We begin with the surface this binder covers: one face of a helix, where leucines sit among polar and charged side chains, and beside it a set of loops carrying a glycine, a proline and two acids. It belongs to an M67 family peptidase from Bacteria, a member of a family of metal-dependent proteases, and the chain shown may be one domain of it. The binder is a nanobody, a single antibody domain that makes contact mostly through its three variable loops, the CDRs. Everything here, structures and binding outcomes alike, was computed and not measured, so whether any of these designs really binds is unknown.

The target, M67 family peptidase: MVLKISSELVAALWEHSEREHPIEACGVIAGSVSDRRPARHIPMENSAYSPTFYEFESKALLALYRELDDRDEVPVVIYHSHTSTEAYPSRTDIAYAGEPDAHYVLLSTREEIASRSEFRSFRIVNGEVSEEPVEIIGD

The starting nanobody: QVQLQESGGGLVQPGGSLRLSCAASGSNSSKFFMGWYRQAPGKQREPVAISLVDGGTDYAEPVKGRFTISRDNAQNKVYLQMNSLKPEDTAVYYCWLLNPWSTDESWGQGTQVTVSS

The two are predicted to dock like this:
Amino acid sequence: MVLKISSELVAALWEHSEREHPIEACGVIAGSVSDRRPARHIPMENSAYSPTFYEFESKALLALYRELDDRDEVPVVIYHSHTSTEAYPSRTDIAYAGEPDAHYVLLSTREEIASRSEFRSFRIVNGEVSEEPVEIIGD
Amino acid sequence: QVQLQESGGGLVQPGGSLRLSCAASGSNSSKFFMGWYRQAPGKQREPVAISLVDGGTDYAEPVKGRFTISRDNAQNKVYLQMNSLKPEDTAVYYCWLLNPWSTDESWGQGTQVTVSS
Repeated sequence: MVLKISSELVAALWEHSEREHPIEACGVIAGSVSDRRPARHIPMENSAYSPTFYEFESKALLALYRELDDRDEVPVVIYHSHTSTEAYPSRTDIAYAGEPDAHYVLLSTREEIASRSEFRSFRIVNGEVSEEPVEIIGD
Repeated sequence: QVQLQESGGGLVQPGGSLRLSCAASGSNSSKFFMGWYRQAPGKQREPVAISLVDGGTDYAEPVKGRFTISRDNAQNKVYLQMNSLKPEDTAVYYCWLLNPWSTDESWGQGTQVTVSS
């Protein structure tokens, strides 16, 4: 698999993650159910307010589902940031991954020179993690 | 795939009470949203009460204070206690389950509730 994503969306995820640092950022990118192209960035609040954990508040998650359903969209990308560790899903991240069809994107805002180099995409199916290439596409 | 079976509907007089039950079978549903929707004749299906995974609840305004949702995760069941029933509560009541991560939802077949004098 390959994650094909626009440079504007990649920048949006970095901006959100850097703005929240040192708290983990999280959210989704929605796409049409028909083509599943990443299209619409939906930043979400990390209700854990933690530098080492993220959590969606239950009412916010319900509201997200209703919005996507009304628009015939699905969460194509589910993302969060790490603030002091590499951009790789933790054991906890893997255990809570429930959508095998989503691209799980990790960013790391850990203290490196502002390179934005740790942006990685994964499939998580039945607890098994596989990394996939990220292809930046034109608008 | 999760399958849902409702029970407990029936005919009741205004002011009466009913308790609906829904059993979920199939995969583990303890991390899902579960609840009840209803559809009156000629109307759109509408939410009634939802049990959130964090222990919270969400009620439609017309039923607040009269209906109580509860959940038994060990038995994979959700219940709707309906008190002070009114004729406008007459509808088919559907059990509903949402896996928020897969955006999959499941519906029961429905149970009829009729409130009439």

Numbering runs straight along each chain as shown, not by an antibody scheme.

In the starting model, the binder's F33 in CDR1 sat against the target's S58, L61 and L62. From CDR2, I50 touched L62, L52 lay on S58 and K59, and D54 hydrogen-bonded to S58 while sitting uncomfortably near another acid, the target's E57. CDR3 did the rest. Its W101 covered F56, L61, I78 and G98, its L98 and T103 leaned on Y65, with T103 also touching P75, its P100 met L61, and its E105 hydrogen-bonded to Y65. This was our first working design, and each design that follows was compared with the working design of its moment.

The first design carried K31L + W101F, one replacement in CDR1 and one in CDR3. It came out behind in the prediction, by a plain margin. K31 had only brushed the target's Y96, whereas W101 had been a broad contact across F56, L61, I78 and G98. With both changes in place, the model could not settle on a placement for either new side chain. Phenylalanine is smaller than tryptophan and may have covered less of that patch, but the pair doesn't tell us which replacement did the harm. The working design stayed as it was.

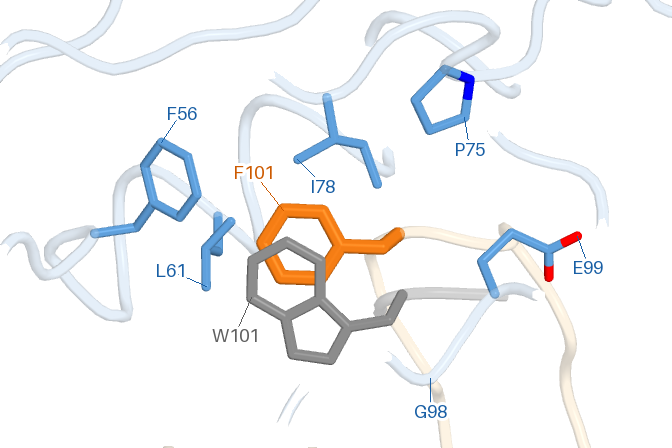
K31L + W101F, close-up at W101F: old side chain gray, new one orange, and target residues F56, L61, P75, I78, G98 and E99 blue. Each close-up shows one of several predicted models, with close polar atoms joined by dashes; some don't hold up in repeat predictions, and the text doesn't count them.

Next came W101Y alone, at that same CDR3 position. This was a large predicted loss. Tyrosine keeps an aromatic ring but is smaller than tryptophan and adds a hydroxyl, and it had no reliable position in the model where tryptophan had lain on F56, L61, I78 and G98. The likely reason is lost coverage of a mostly greasy patch. W101 was kept.

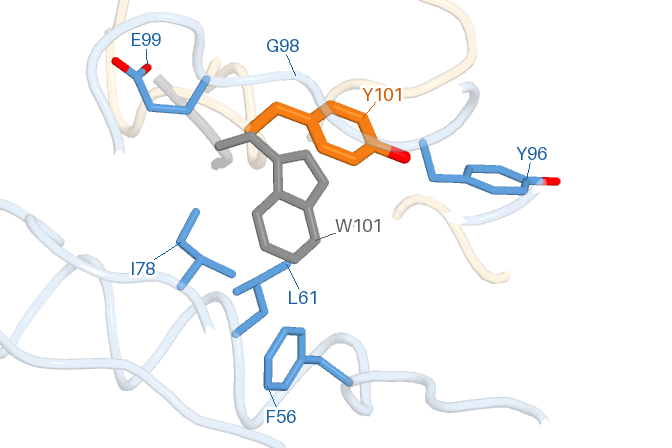
W101Y laid onto the earlier design's pose, with target residues F56, L61, I78, Y96, G98 and E99.

The next design combined L98V + S102G, two replacements in CDR3 that both made the side chain smaller. It came out far ahead in the prediction, and both were carried forward. V98 still rested on the target's Y65, as L98 had. S102 had made only marginal contact with G98 and E99, and G102 made only marginal contact with Y65. The larger differences lay around them: the binder's W96 now packed against Y65, its N99 side chain hydrogen-bonded to the backbone of the target's G98, and W101 reached V28 as well. D54 was also no longer crowded against E57. Perhaps the slimmer side chains let CDR3 settle closer, though the two were never separated here, so neither gets the credit.

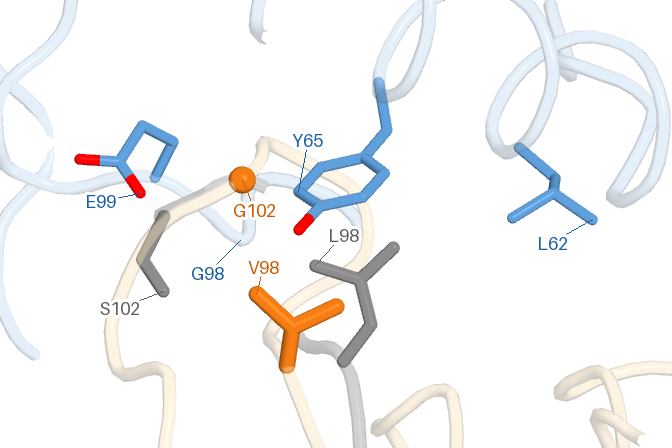
L98V + S102G, with target residues L62, Y65, G98 and E99.

With that as the working design, we turned to F33Q + L52D, which put polar groups into CDR1 and CDR2. The pair was computed to be strongly unfavorable. F33 had been lying on the target's L61 and L62, and L52 on S58, K59 and L62; neither Q33 nor D52 found a dependable place. An amide and a negative charge are poor partners for leucine, which probably matters here, but the design can't divide the blame. F33 and L52 both stayed.

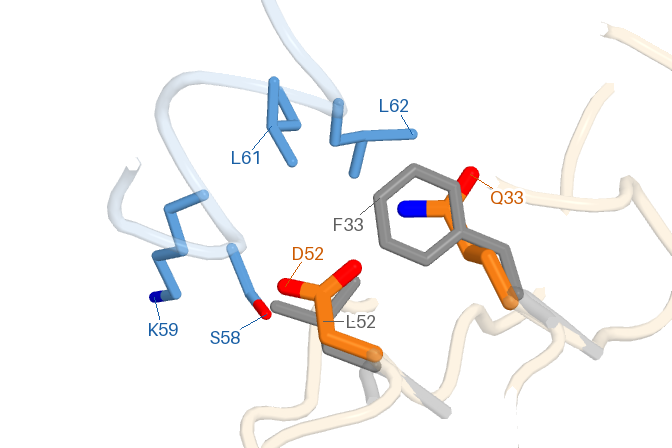
F33Q + L52D laid onto the earlier design's pose, with target residues S58, K59, L61 and L62.

CDR2 was changed again with L52Y + T57E. The result was another large predicted loss. L52 still had its contacts with S58, K59 and L62 to give up, while T57 had done little more than graze K59. On paper, a glutamate near a lysine sounds attractive, yet the model placed neither E57 of the binder nor Y52 with any assurance. Tyrosine may simply have been too large for the space leucine filled, but with two changes at once that remains a guess. Nothing was carried forward.

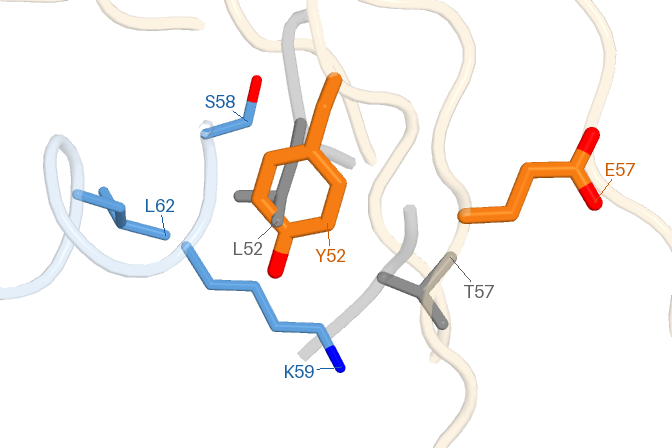
L52Y + T57E, with target residues S58, K59 and L62.

Then G102Y put a large aromatic side chain where the working design had none. It fell far behind in the prediction. What makes this instructive is that Y102 did find partners: it packed on the target's V74 and P75, where G102 had scarcely met Y65. So new contact was made and the outcome still worsened. The contacts listed for this position don't explain why; a bulky side chain may have cost the loop its fit. G102 remained.

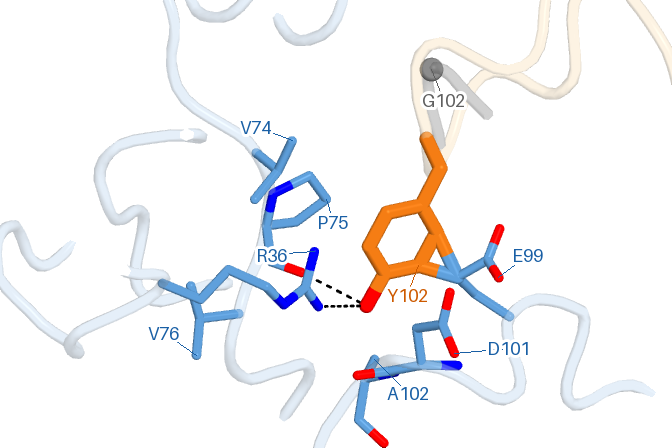
G102Y, with target residues R36, V74, P75, V76, E99, D101 and A102.

One position along, T103R exchanged a small polar side chain for a long, positively charged one. This was a plain predicted gain, and R103 joined the working design. T103 had been hydrogen-bonded to the target's E99 and packed against it. R103 formed a salt bridge with that same E99 and also lay on the target's P100. The hydrogen bond from the binder's N99 to the backbone of G98 disappeared, so the improvement was not free. Pairing a positive charge with an acid is the natural explanation, and since this was a single replacement, the gain belongs to it.

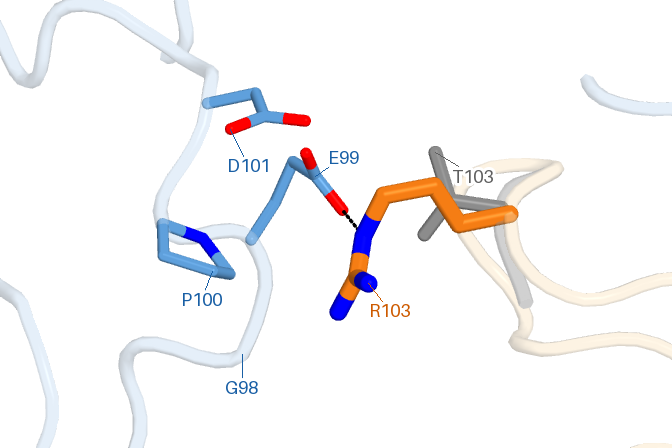
T103R, with target residues G98, E99, P100 and D101.

The following design joined two neighbors, W101Y + G102Y. It was computed to be far less favorable than the working design. By now W101 was covering V28, F56, L61, P75, I78, G98 and E99, the widest set of contacts in the binder, and G102 was still only skimming Y65. Neither tyrosine could be placed with confidence. Losing tryptophan's size next to an added bulky ring is a plausible cause, but the pair doesn't separate the two. Both positions kept their residues.

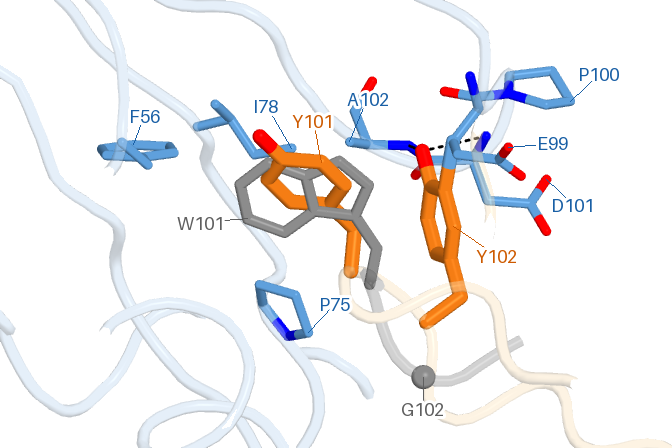
W101Y + G102Y, with target residues F56, P75, I78, E99, P100, D101 and A102.

L52W + G102Y spread its two large aromatics across CDR2 and CDR3. Here too the predicted loss was large. L52's packing on S58, K59 and L62 was not replaced by any trustworthy contact from W52, and Y102 was equally unsettled. Added bulk is the feature the two replacements share, so crowding is a reasonable suspicion, though not one this design can assign to either site. The working design was unchanged.

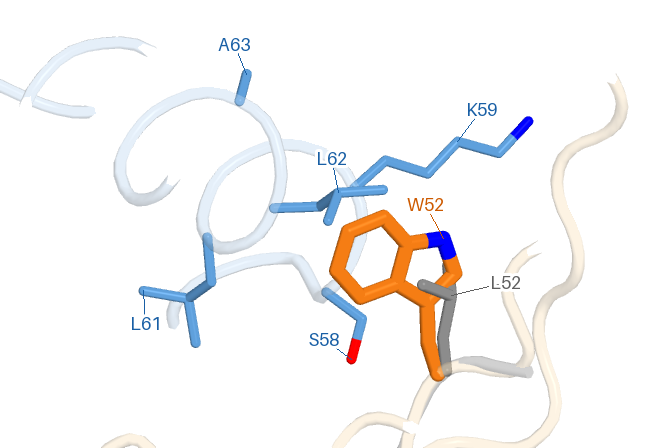
L52W + G102Y, close-up at L52W laid onto the earlier design's pose, with target residues S58, K59, L61, L62 and A63.

V98F + W101F came next, making one CDR3 side chain larger and another smaller. It came out well behind in the prediction. V98 had been resting on Y65, and W101 on its broad patch from V28 to E99; the model gave no firm position to either phenylalanine. The swap may have put bulk where there was little room and removed it where it was needed, but the design can't show how much each half contributed. V98 and W101 stayed.

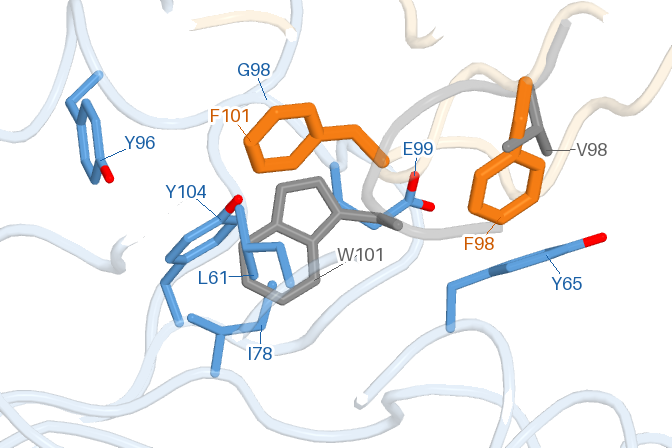
V98F + W101F laid onto the earlier design's pose, with target residues L61, Y65, I78, Y96, G98, E99 and Y104.

W101Y was then tried by itself on the improved background. It was computed to be unfavorable, a plain loss and not a large one. This time the new side chain could be seen in place: Y101 kept F56, L61, I78 and E99, but gave up V28, P75 and G98. The hydrogen bond from N99 to the backbone of G98 returned, which evidently did not make up the difference. A smaller ring covering less surface fits what we saw. W101 was retained.

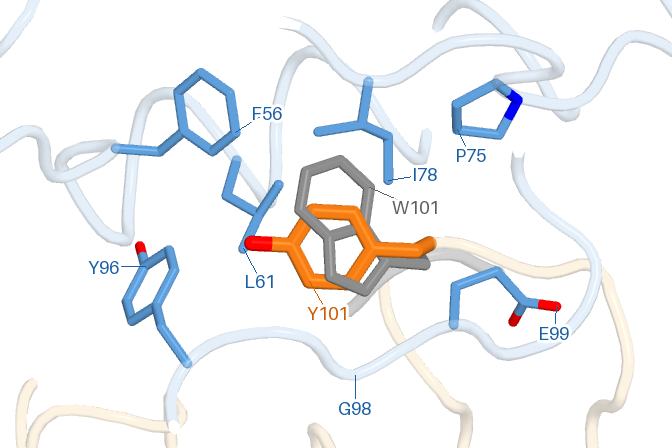
W101Y, with target residues F56, L61, P75, I78, Y96, G98 and E99.

That same tyrosine was next paired with a CDR2 change, as L52W + W101Y. The predicted loss was large, heavier than for W101Y alone on the same background. Neither W52 nor Y101 had a credible position, so the contacts of L52 with S58, K59 and L62 and the wide reach of W101 were both in doubt. The added cost came with W52 present, perhaps because it was too big for leucine's place. Neither replacement was kept.

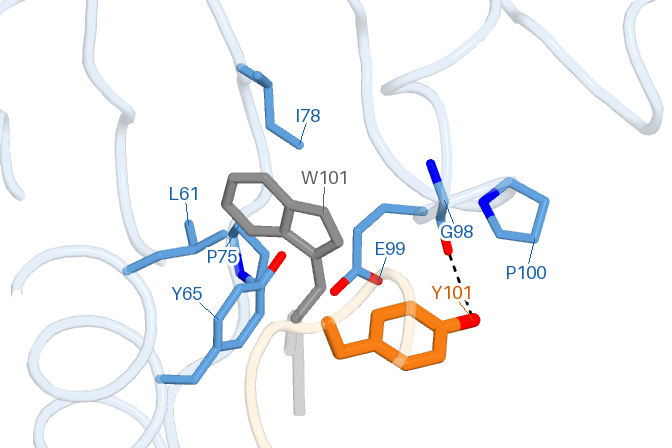
L52W + W101Y, close-up at W101Y, with target residues L61, Y65, P75, I78, G98, E99 and P100.

G102Y returned alone, now beside R103. It was far behind in the prediction, even though Y102 looked busy: its side chain hydrogen-bonded to the backbone of the target's G98 and packed on E99 and P100. Elsewhere, D54 hydrogen-bonded to S58, and the binder's own P100 leaned on Y65. Against that, W101 lost G98, and R103 lost both its salt bridge with E99 and its packing on the target's P100, ending up against D69. The tyrosine seems to have taken the arginine's place, a poor trade for a charge pair. G102 stayed.

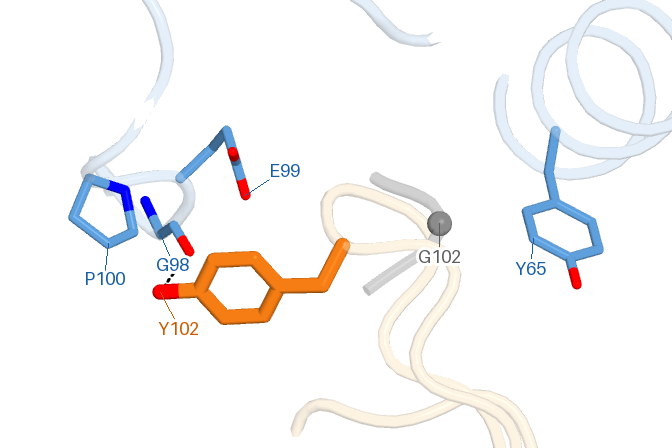
G102Y, with target residues Y65, G98, E99 and P100.

T57P + G102T tested a smaller side chain at 102 along with a proline in CDR2. It too was a large predicted loss. P57 held no steady contact, where T57 had only lightly touched K59. T102 made a hydrogen bond to E99 through its backbone, not its side chain. Meanwhile R103 swung away from E99 and P100 to pair with D69 and pack on Y65, and W101 again lost G98. Arginine still had an acid to pair with, so charge alone doesn't account for the result, and the two replacements can't be told apart. The working design held.

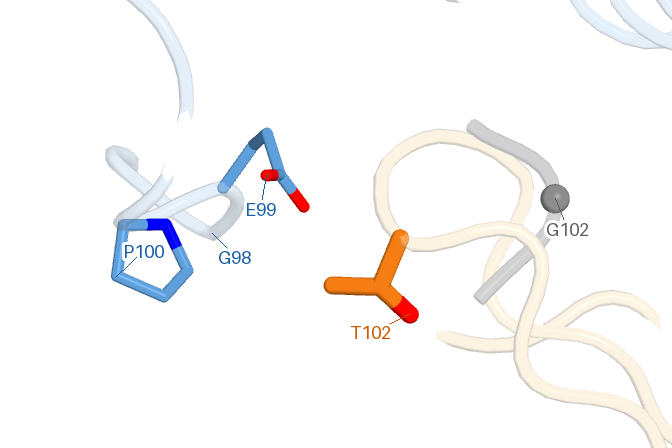
T57P + G102T, close-up at G102T with the old binder laid onto the new pose, and target residues G98, E99 and P100.

V98F was then examined without a companion. The prediction put it far behind. V98 had packed on Y65, and one might expect two aromatic rings to get along, but F98 had no settled pose. Phenylalanine is considerably larger than valine, so a lack of room is the simplest inference. V98 was kept.

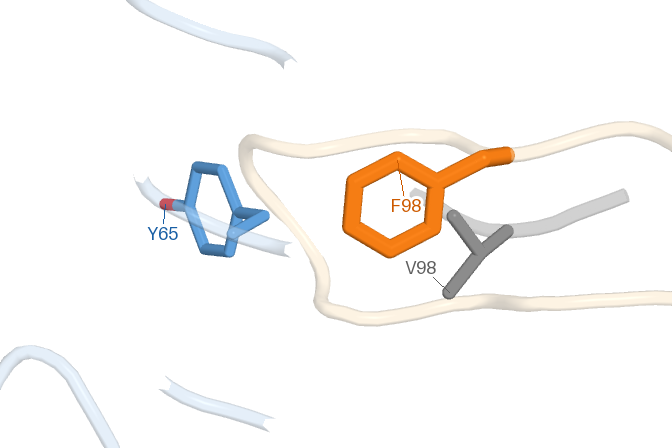
V98F, with target residue Y65.

L52W, likewise on its own, was computed to be highly unfavorable. L52 had been touching S58, K59 and L62, and W52 could not be positioned reliably against any of them. Tryptophan is greasy enough for L62, so size looks like the more probable problem. L52 stayed where it was.

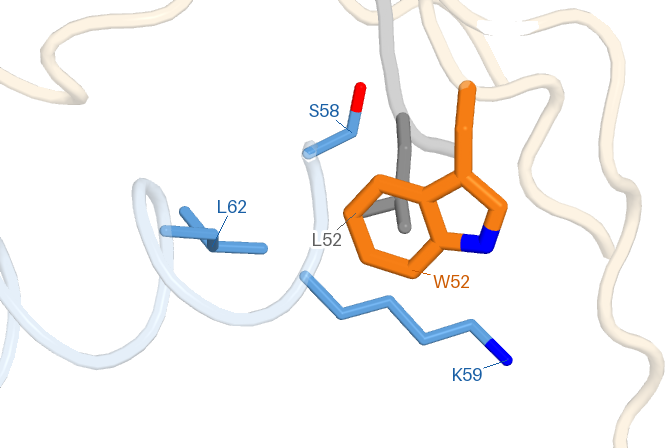
L52W, with target residues S58, K59 and L62.

The overall best was therefore the working design that carried L98V, S102G and T103R, predicted to be far better than the start, with moderate confidence in its modeled interface.

The best design: QVQLQESGGGLVQPGGSLRLSCAASGSNSSKFFMGWYRQAPGKQREPVAISLVDGGTDYAEPVKGRFTISRDNAQNKVYLQMNSLKPEDTAVYYCWLVNPWGRDESWGQGTQVTVSS

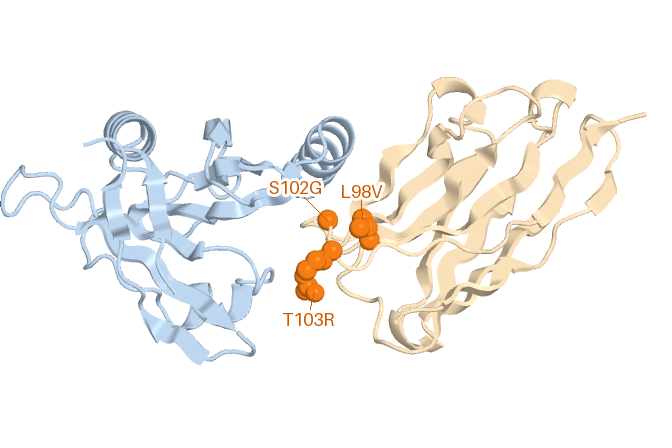
The whole complex, with the target pale blue, the binder pale orange, and the side chains that differ from the start, L98V, S102G and T103R, as orange spheres.

So what does this target want from a binder? At 101, the predictions favor tryptophan, whose broad ring system covers the patch from V28 and F56 across to G98 and E99; tyrosine lost each time, and phenylalanine lost in both pairs that included it. At 103, they favor a positive charge facing the target's E99, and arginine earned that on its own. At 98, they favor a compact, greasy side chain against Y65: valine arrived in a winning pair, and phenylalanine alone was costly. At 102, glycine is favored. Tyrosine failed there even when it made contacts, while the case against threonine is weaker, because it was tested only alongside T57P.

On the helix, the predictions favor leucine at 52, over S58, K59 and L62. Tryptophan failed there by itself; aspartate and tyrosine failed only in company. F33, on L61 and L62, probably wants to stay greasy, though glutamine was tried only with L52D. Around these, I50 packs on L62, D54 on S58, W96 on Y65, and P47 on R66, while D58 forms a salt bridge with R66 and E105 hydrogen-bonds to Y65. None of those was varied, so they are sensible to keep but unproven even in the model. What the predictions advise against is shrinking the tryptophan, crowding 52, 98 or 102, and counting a new contact as a gain before checking what its neighbors gave up.